# Designing a minibinder for enoyl-CoA hydratase 1

The target was bacterial enoyl-CoA hydratase 1, or possibly one domain of it.

Target sequence: MEKPYSTEIKNLEDLNKYLGKEIGISDWFEMSQEKVNSFAELTRDKQWIHIDQEKAAKYSPYKKTIAHGFHVLSYASQIVFQTLKLNNIALAVNYGLEKVRFPNATPANSKFRGTVSLTNIEEVSGGAKYTLKIIFQVEGEVKPVCVAEIISLIYSLPN

Starting binder, 65 residues: DNDIIKIDLFPDNPEGIIELFEDYAKKRGLKDMEKVRKIIEKVVEKYKGDIHKQYAEILKELAKL

The predicted pose of the binder on its target:
């Protein structure tokens, strides 16, 4: 089982040497039923497959309640924080997303984590727009529960 | 080394850019907000149509203060 790790980038130029490479693995996050219920309340998505444990046990193909896909995705920022350390950067913009897929469900009370790779870099004036691919996996499962392409825009500290 | 300021939006219009960089300046501890605003407005006009250049040049100018 791979250990969590991060990559530290000295500056914008240093980022290029990691293009096409895995750059980190986050710690495990527990997706407790309590967290799923809280997200359901906050977002007003109270479908039974997320919050009704009895009904899920009887009728869900997963036989357990499952987390909302967007809830799993929402860990992307913390996963990136744990796996990519940036130096000599003034401003970082959560720019957007490219593709996001949810190939499998995240069962309530499971653990998941993200593996991060740098898949694209686009130079802009004074900065870079780059894409991180995050593969979210549940402990003990091979098939990912989320695959997301996160776009960040960063600007260097001026010299 | 300075902490990175992180934002969840990317405004591309003058009013949005002014608001964003006024907040950035406050977080960086700059006090003379009239001077800050004048700098932002000047850069936005000078590099009209080049949003990334506006961002980079505002950061450069504010770092001099």
């Amino acid at each position: 089982m791979e250990k969590p790790y991060s990559t530290e980038i000295k500056n914008l130029e240093d980022l290029n040497k990691y293009l096409g490479k895995e750059i980190g693995i986050s710690d495990w996050f527990e997706m407790s039923q309590e967290k799923v219920n809280s997200f359901a309340e906050l977002t007003r998505d109270k479908q039974w497959i997320h919050i009704d444990q009895e009904k899920a046990a009887k009728y869900s193909p997963y036989k357990k309640t499952i987390a909302h896909g967007f809830h799993v995705l929402s860990y992307a920022s913390q996963i990136v924080f744990q796996t990519l350390k940036l130096n000599n950067i003034a401003l970082a913009v959560n720019y957007g997303l490219e593709k996001v897929r949810f190939p499998n469900a995240t069962p309530a009370n499971s653990k998941f984590r993200g593996t991060v790779s740098l898949t694209n870099i686009e130079e802009v004036s004074g900065g870079a727009k780059y894409t991180l691919k995050i593969i979210f996996q549940v402990e003990g499962e091979v098939k990912p529960v989320c695959v997301a392409e996160i776009i960040s825009l960063i600007y260097s500290l001026p010299n | 080394d300075n902490d990175i300021i992180k934002i969840d939006l990317f405004p591309d219009n003058p009013e949005g850019i002014i608001e964003l960089f006024e907040d950035y300046a406050k977080k960086r501890g700059l006090k003379d907000m009239e001077k800050v605003r004048k700098i932002i407005e000047k850069v936005v006009e000078k590099y009209k149509g080049d949003i990334h250049k506006q961002y980079a040049e505002i950061l450069k100018e504010l770092a001099k203060l």

The site on the target comprised strand residues L86, A90 to Y95, V124, L153 and Y155, along with loop residues I89, S125, G126, L157 and P158. The binder paired its strand with the backbone of target A90, A92 and N94, while its first and third helices lay against the neighboring surface.

All structures and binding changes here came from a computer model judging predicted interfaces, not from measurement. Each step made one or two substitutions in the parent, the best design up to that point, and was compared with it.

## The binder's strand and its neighbors

Step 1 changed F to L at position 10, a loop residue that packed against target V93, Y95 and L153. Predicted affinity was about the same, and the parent stayed. Leucine kept V93 and L153 but not Y95. Elsewhere, binder Y24 picked up target A90 and binder I7 lost target L91. A smaller hydrophobic side chain apparently sufficed here.

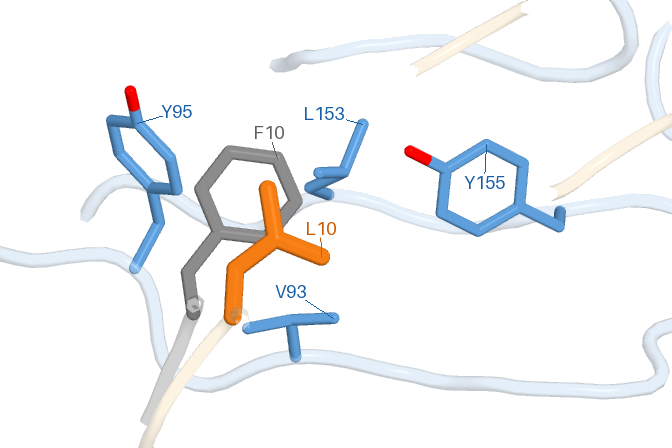
F to L at position 10 beside target V93, Y95, L153 and Y155, with the old side chain gray, the new one orange and target residues blue. Dashes in these pictures mark polar contacts in a single prediction; the description keeps to bonds found in a majority of the models.

Step 2 made two strand substitutions, K to Y at position 6 and I to V at position 7. K6 had only grazed target F81 and A92, while I7 packed on L91 and V93 and formed backbone hydrogen bonds with A92 and N94. The result was a large predicted gain, and this design became the parent. Y6 packed on F81 and A92, and V7 kept the isoleucine's contacts. An aromatic ring plausibly covered that nonpolar patch better than lysine, although neither substitution was tested alone.

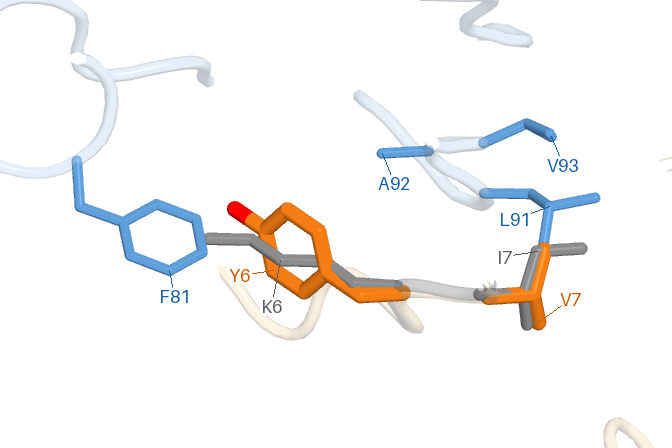
K to Y at position 6 and I to V at position 7, with target F81, L91, A92 and V93.

Step 3 combined I to K at position 5 with R to W at position 28. In the strand, I5 had paired with the backbone of target A90 and A92 and packed on L91; from the first helix, R28 hydrogen-bonded to the A90 backbone. Predicted affinity decreased sharply, and the pair was dropped. K5 retained the contacts, but W28 made no steady one, and binder F21 lost target L91. The missing arginine bond or a charge beside L91 could each have been responsible.

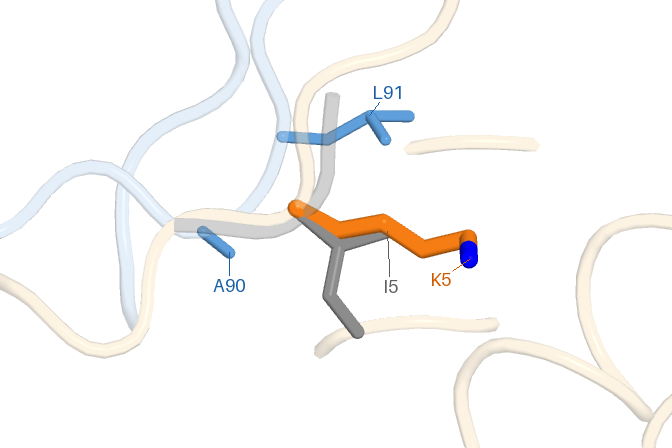
I to K at position 5, with target A90 and L91.

Step 4 changed D to Q at position 8 and F to W at position 10. D8 had hydrogen-bonded to target N94, and F10 lay on the patch around Y95 and L153. A large predicted loss left the parent in place. Q8 kept the bond and also packed on N94, while W10 covered V93, Y95 and L153 and hydrogen-bonded to Y155. These richer contacts did not explain the result.

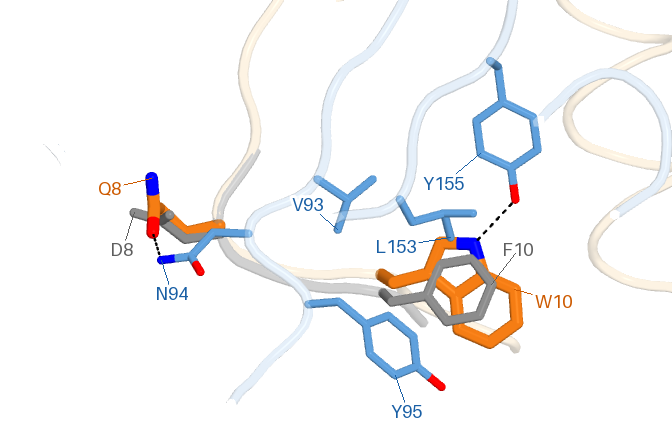
D to Q at position 8 and F to W at position 10, with target V93, N94, Y95, L153 and Y155.

Step 5 altered the first helix, with L to V at position 20 and R to Q at position 28. L20 had just brushed target L91, and R28 bonded to the A90 backbone. The pair brought a steep predicted loss and was discarded. Neither new residue touched the target steadily. Glutamine may have been too short to replace arginine, and valine, a poorer helix former than leucine, may have added to the cost.

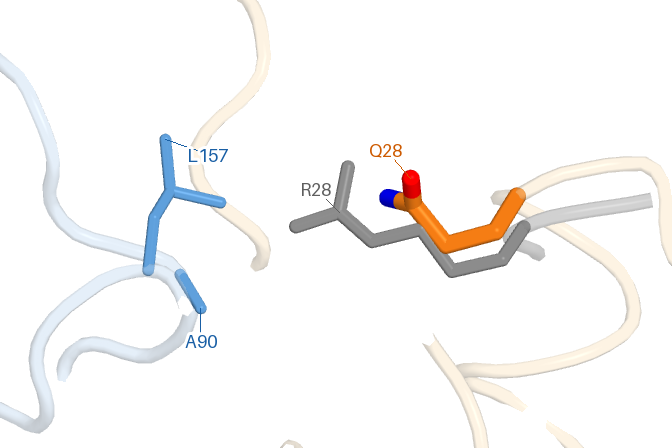
R to Q at position 28, with target A90 and L157.

Step 6 changed I to V at position 5 and L to M at position 59. I5 had joined the strand pairing and packed on target L91, while L59, in the third helix, rested on A90 and Y155. Predicted affinity fell far below that of the parent, which was retained. The model could not place this binder with confidence, so no new contacts could be read. Both substitutions were conservative, hinting that shape mattered at one or both positions.

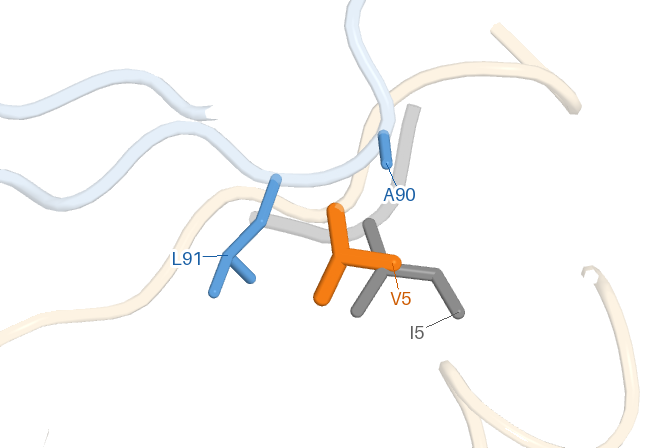
I to V at position 5, with target A90 and L91.

Step 7 changed L to G at position 9, just past the strand, where leucine made only glancing contact with target V93 and N94. This gave a clear predicted gain and was carried forward. G9 formed a backbone hydrogen bond with N94. Glycine can adopt backbone angles that other residues resist, which probably let the loop extend the pairing.

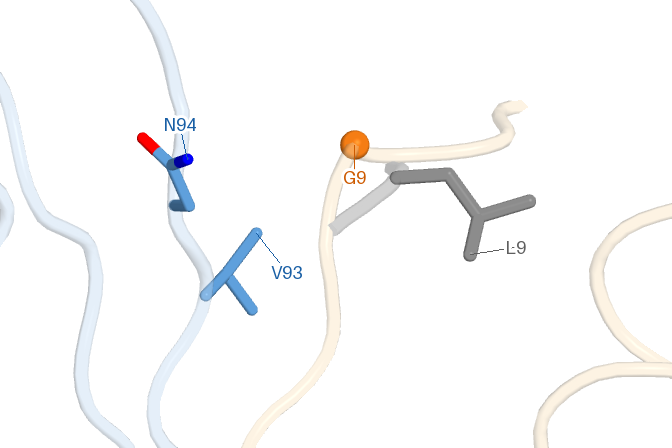
L to G at position 9, with target V93 and N94.

Step 8 changed I to N at position 5 and L to R at position 59. Both old side chains had packed on target L91, with L59 also touching A90 and Y155. The predicted loss was large, and the parent stood. No reliable binding arrangement emerged. Polar and charged groups would be costly to bury on this hydrophobic surface, though the milder pair in step 6 had fared badly too, so polarity need not have been the whole cause.

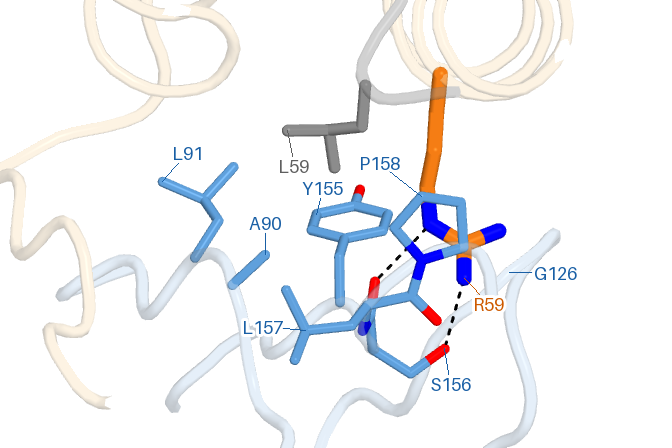
L to R at position 59, with target residues including A90, L91, Y155 and P158.

Step 9 changed V to I at position 7 and G to I at position 9. V7 had packed on target L91 and V93 and paired with A92 and N94, and G9 also paired with N94. Predicted affinity decreased, and neither substitution was kept. I7 reproduced the valine's contacts, but I9 lost the backbone bond and only skimmed V93, although binder F10 gained packing on that residue. This fitted a preference for glycine at position 9, without excluding a cost from I7.

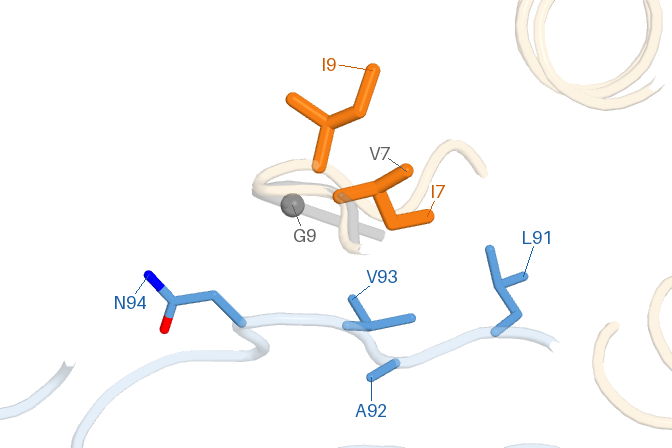
V to I at position 7 and G to I at position 9, with target L91, A92, V93 and N94.

## The third helix

Step 10 changed L to F at position 59, where leucine sat against target A90, L91 and Y155. On its own, this caused a large predicted loss and was rejected. F59 touched the same residues, but binder F21 lost target L91 and binder K53 lost target S125. The ring may have wedged the helices out of position. Together with the methionine and arginine variants, this suggested a space fitted to leucine.

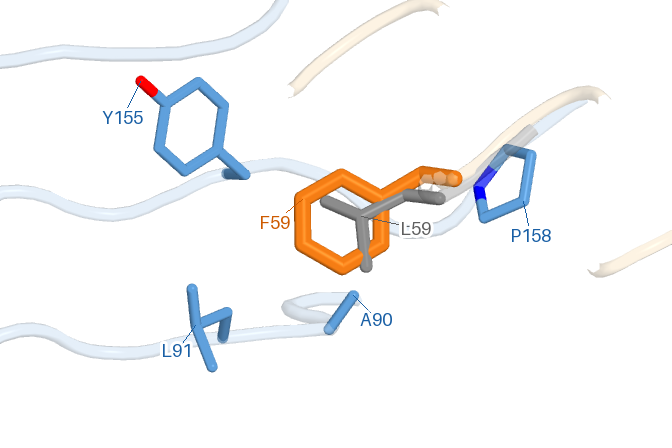
L to F at position 59, with target A90, L91, Y155 and P158.

Step 11 changed A to S at position 56, which lightly touched target S125, G126 and Y155. Predicted affinity held roughly level, so alanine stayed. S56 hydrogen-bonded to S125, but such a bond may have done little more than replace bonds to water.

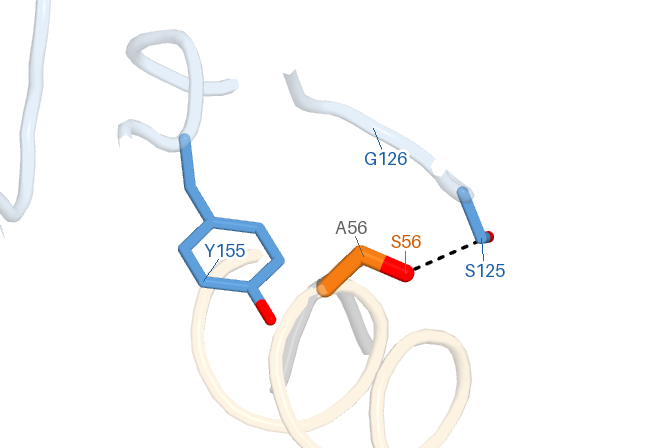
A to S at position 56, with target S125, G126 and Y155.

Step 12 changed K to M at position 60, then in only marginal contact with target P158. The model predicted essentially no change, and the parent remained. M60 was just as marginal, probably too peripheral for its hydrophobicity to matter.

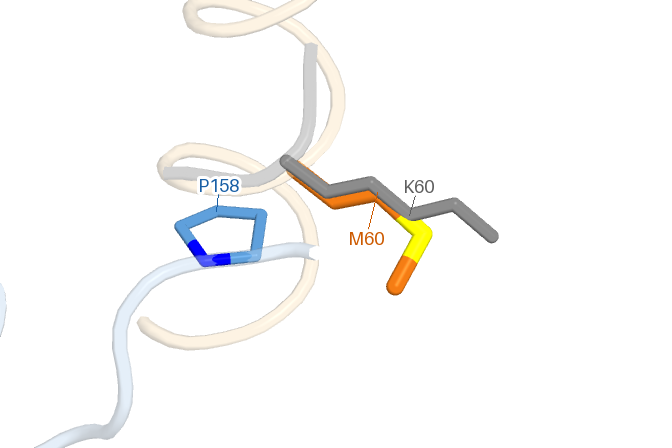
K to M at position 60, with target P158.

Step 13 changed H to Y at position 52, where histidine packed on target V124 and L153 and hydrogen-bonded to Y155. The two designs were about even in predicted affinity, and histidine was retained. Y52 kept the packing, bonded to Y155 through its backbone and added hydrogen bonds to target Y95 and K129. Binder F10 and A56 also gained packing, on target V93 and Y155 respectively. Either ring seemed adequate, and the extra contacts brought no evident benefit.

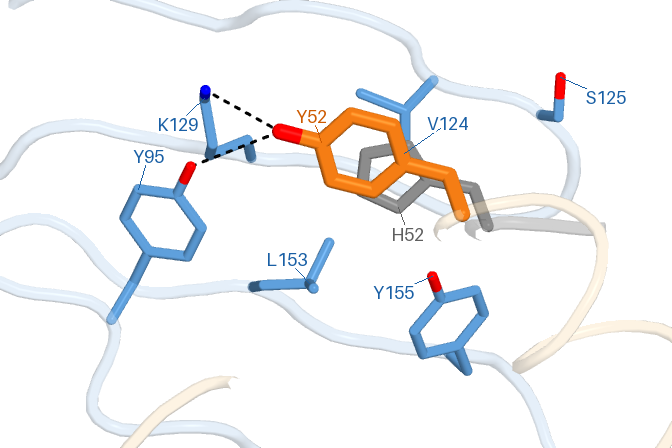
H to Y at position 52, with target residues including Y95, V124, K129, L153 and Y155.

## The chain ends and the surface around target L91

Step 14 changed D to N at position 1 and L to F at position 62, neither of which had steady contact with the target. Predicted affinity increased, making this the new parent. The new residues did not engage the target either, but binder N2 now packed on target L157. The effect was presumably indirect, perhaps a shift of the N-terminus or altered packing within the binder, and could not be assigned to either substitution.

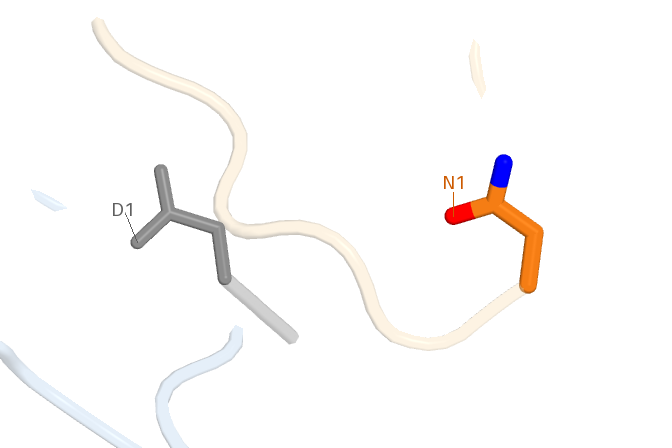
D to N at position 1, with the old binder laid onto the new pose and no target residue near enough to draw.

Step 15 changed I to L at position 4 and F to R at position 10. I4 had packed on target L86, I89 and A92, and F10 on Y95 and L153. A heavy predicted loss ruled the pair out. L4 added A90 and L91 to its contacts, while R10 kept L153, lost Y95 and hydrogen-bonded to Y155. Binder F21 lost target L91, and binder R28 lost its bond to target A90. Leucine may have displaced the first helix, or arginine may have suited the hydrophobic patch poorly.

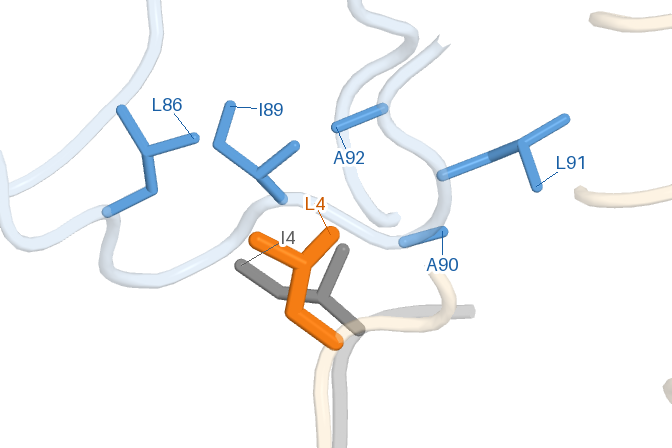
I to L at position 4, with target L86, I89, A90, L91 and A92.

Step 16 changed Y to D at position 24, a first-helix residue that only brushed target A90 and L91. Predicted affinity dropped steeply, and tyrosine stayed. D24 still grazed L91; binder L59 gained packing there, and binder N2 lost target L157. Such small contact changes hardly accounted for the result. The ring may have supported the binder's fold, or a negative charge may have been unwelcome beside L91.

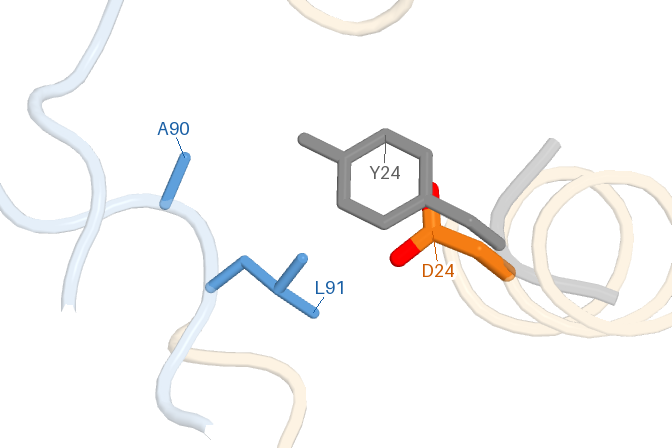
Y to D at position 24, with target A90 and L91.

Step 17 changed Y to I at position 55 and K to A at position 60. Y55 had packed on target L91 and Y155, whereas K60 scarcely reached P158. The outcome was a plain predicted loss, and the parent was kept. I55 held Y155 but not L91, and A60 stayed marginal. Binder F21 also lost target L91, and binder N2 lost target L157. Since position 60 had tolerated methionine, the missing tyrosine ring was the likelier cause, though it was not isolated.

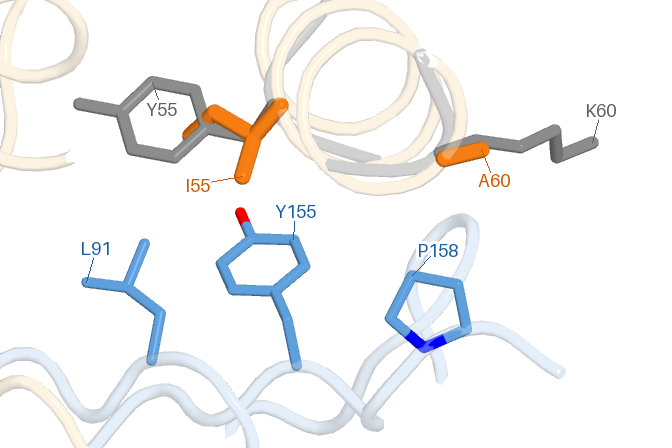
Y to I at position 55 and K to A at position 60, with target L91, Y155 and P158.

## The resulting complex

The best design came from step 14 and carried N1, Y6, V7, G9 and F62. Its interface was confidently modelled, with a large predicted gain over the start.

Final binder: NNDIIYVDGFPDNPEGIIELFEDYAKKRGLKDMEKVRKIIEKVVEKYKGDIHKQYAEILKEFAKL

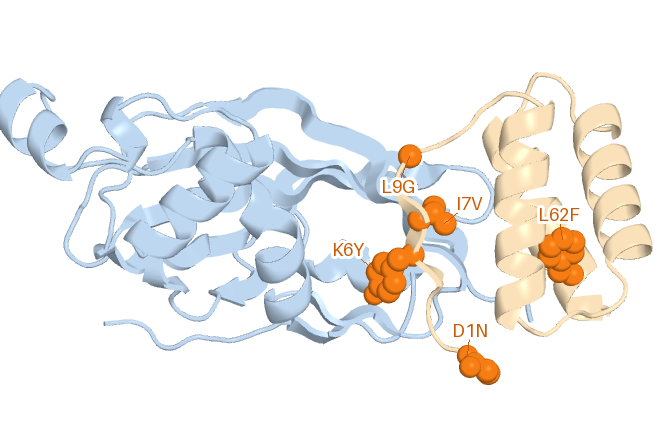
The whole final complex, with the target pale blue, the binder pale orange and side chains that differ from the start as orange spheres.

## What this target wants from a binder

The predictions favored a binder strand paired with the backbone of target A90, A92 and N94 through positions 5 and 7, extended by glycine at position 9. Along it, they favored Y6 and V7 as a pair, with the ring against target A92. Binder I4, I5 and D8 were best left alone, although they were only changed alongside other positions. At position 10, phenylalanine or leucine served against target L153.

Around target A90, L91 and Y155, the favored binder side chains were hydrophobic and closely fitted: F21, Y24, Y55 and especially L59. Binder R28 supplied a hydrogen bond to the target A90 backbone, and position 52 accepted histidine or tyrosine against target V124 and L153. Positions 56 and 60 tolerated serine and methionine, respectively, while N1 and F62 together gave a predicted gain without steady target contact.

The predictions argued most directly against phenylalanine at position 59 and aspartate at position 24. Paired substitutions also cautioned against replacing R28 or G9, putting tryptophan or arginine at position 10, and placing polar groups against target L91. Added side-chain hydrogen bonds never brought a predicted gain, whereas several large predicted losses coincided with binder F21 losing contact with target L91.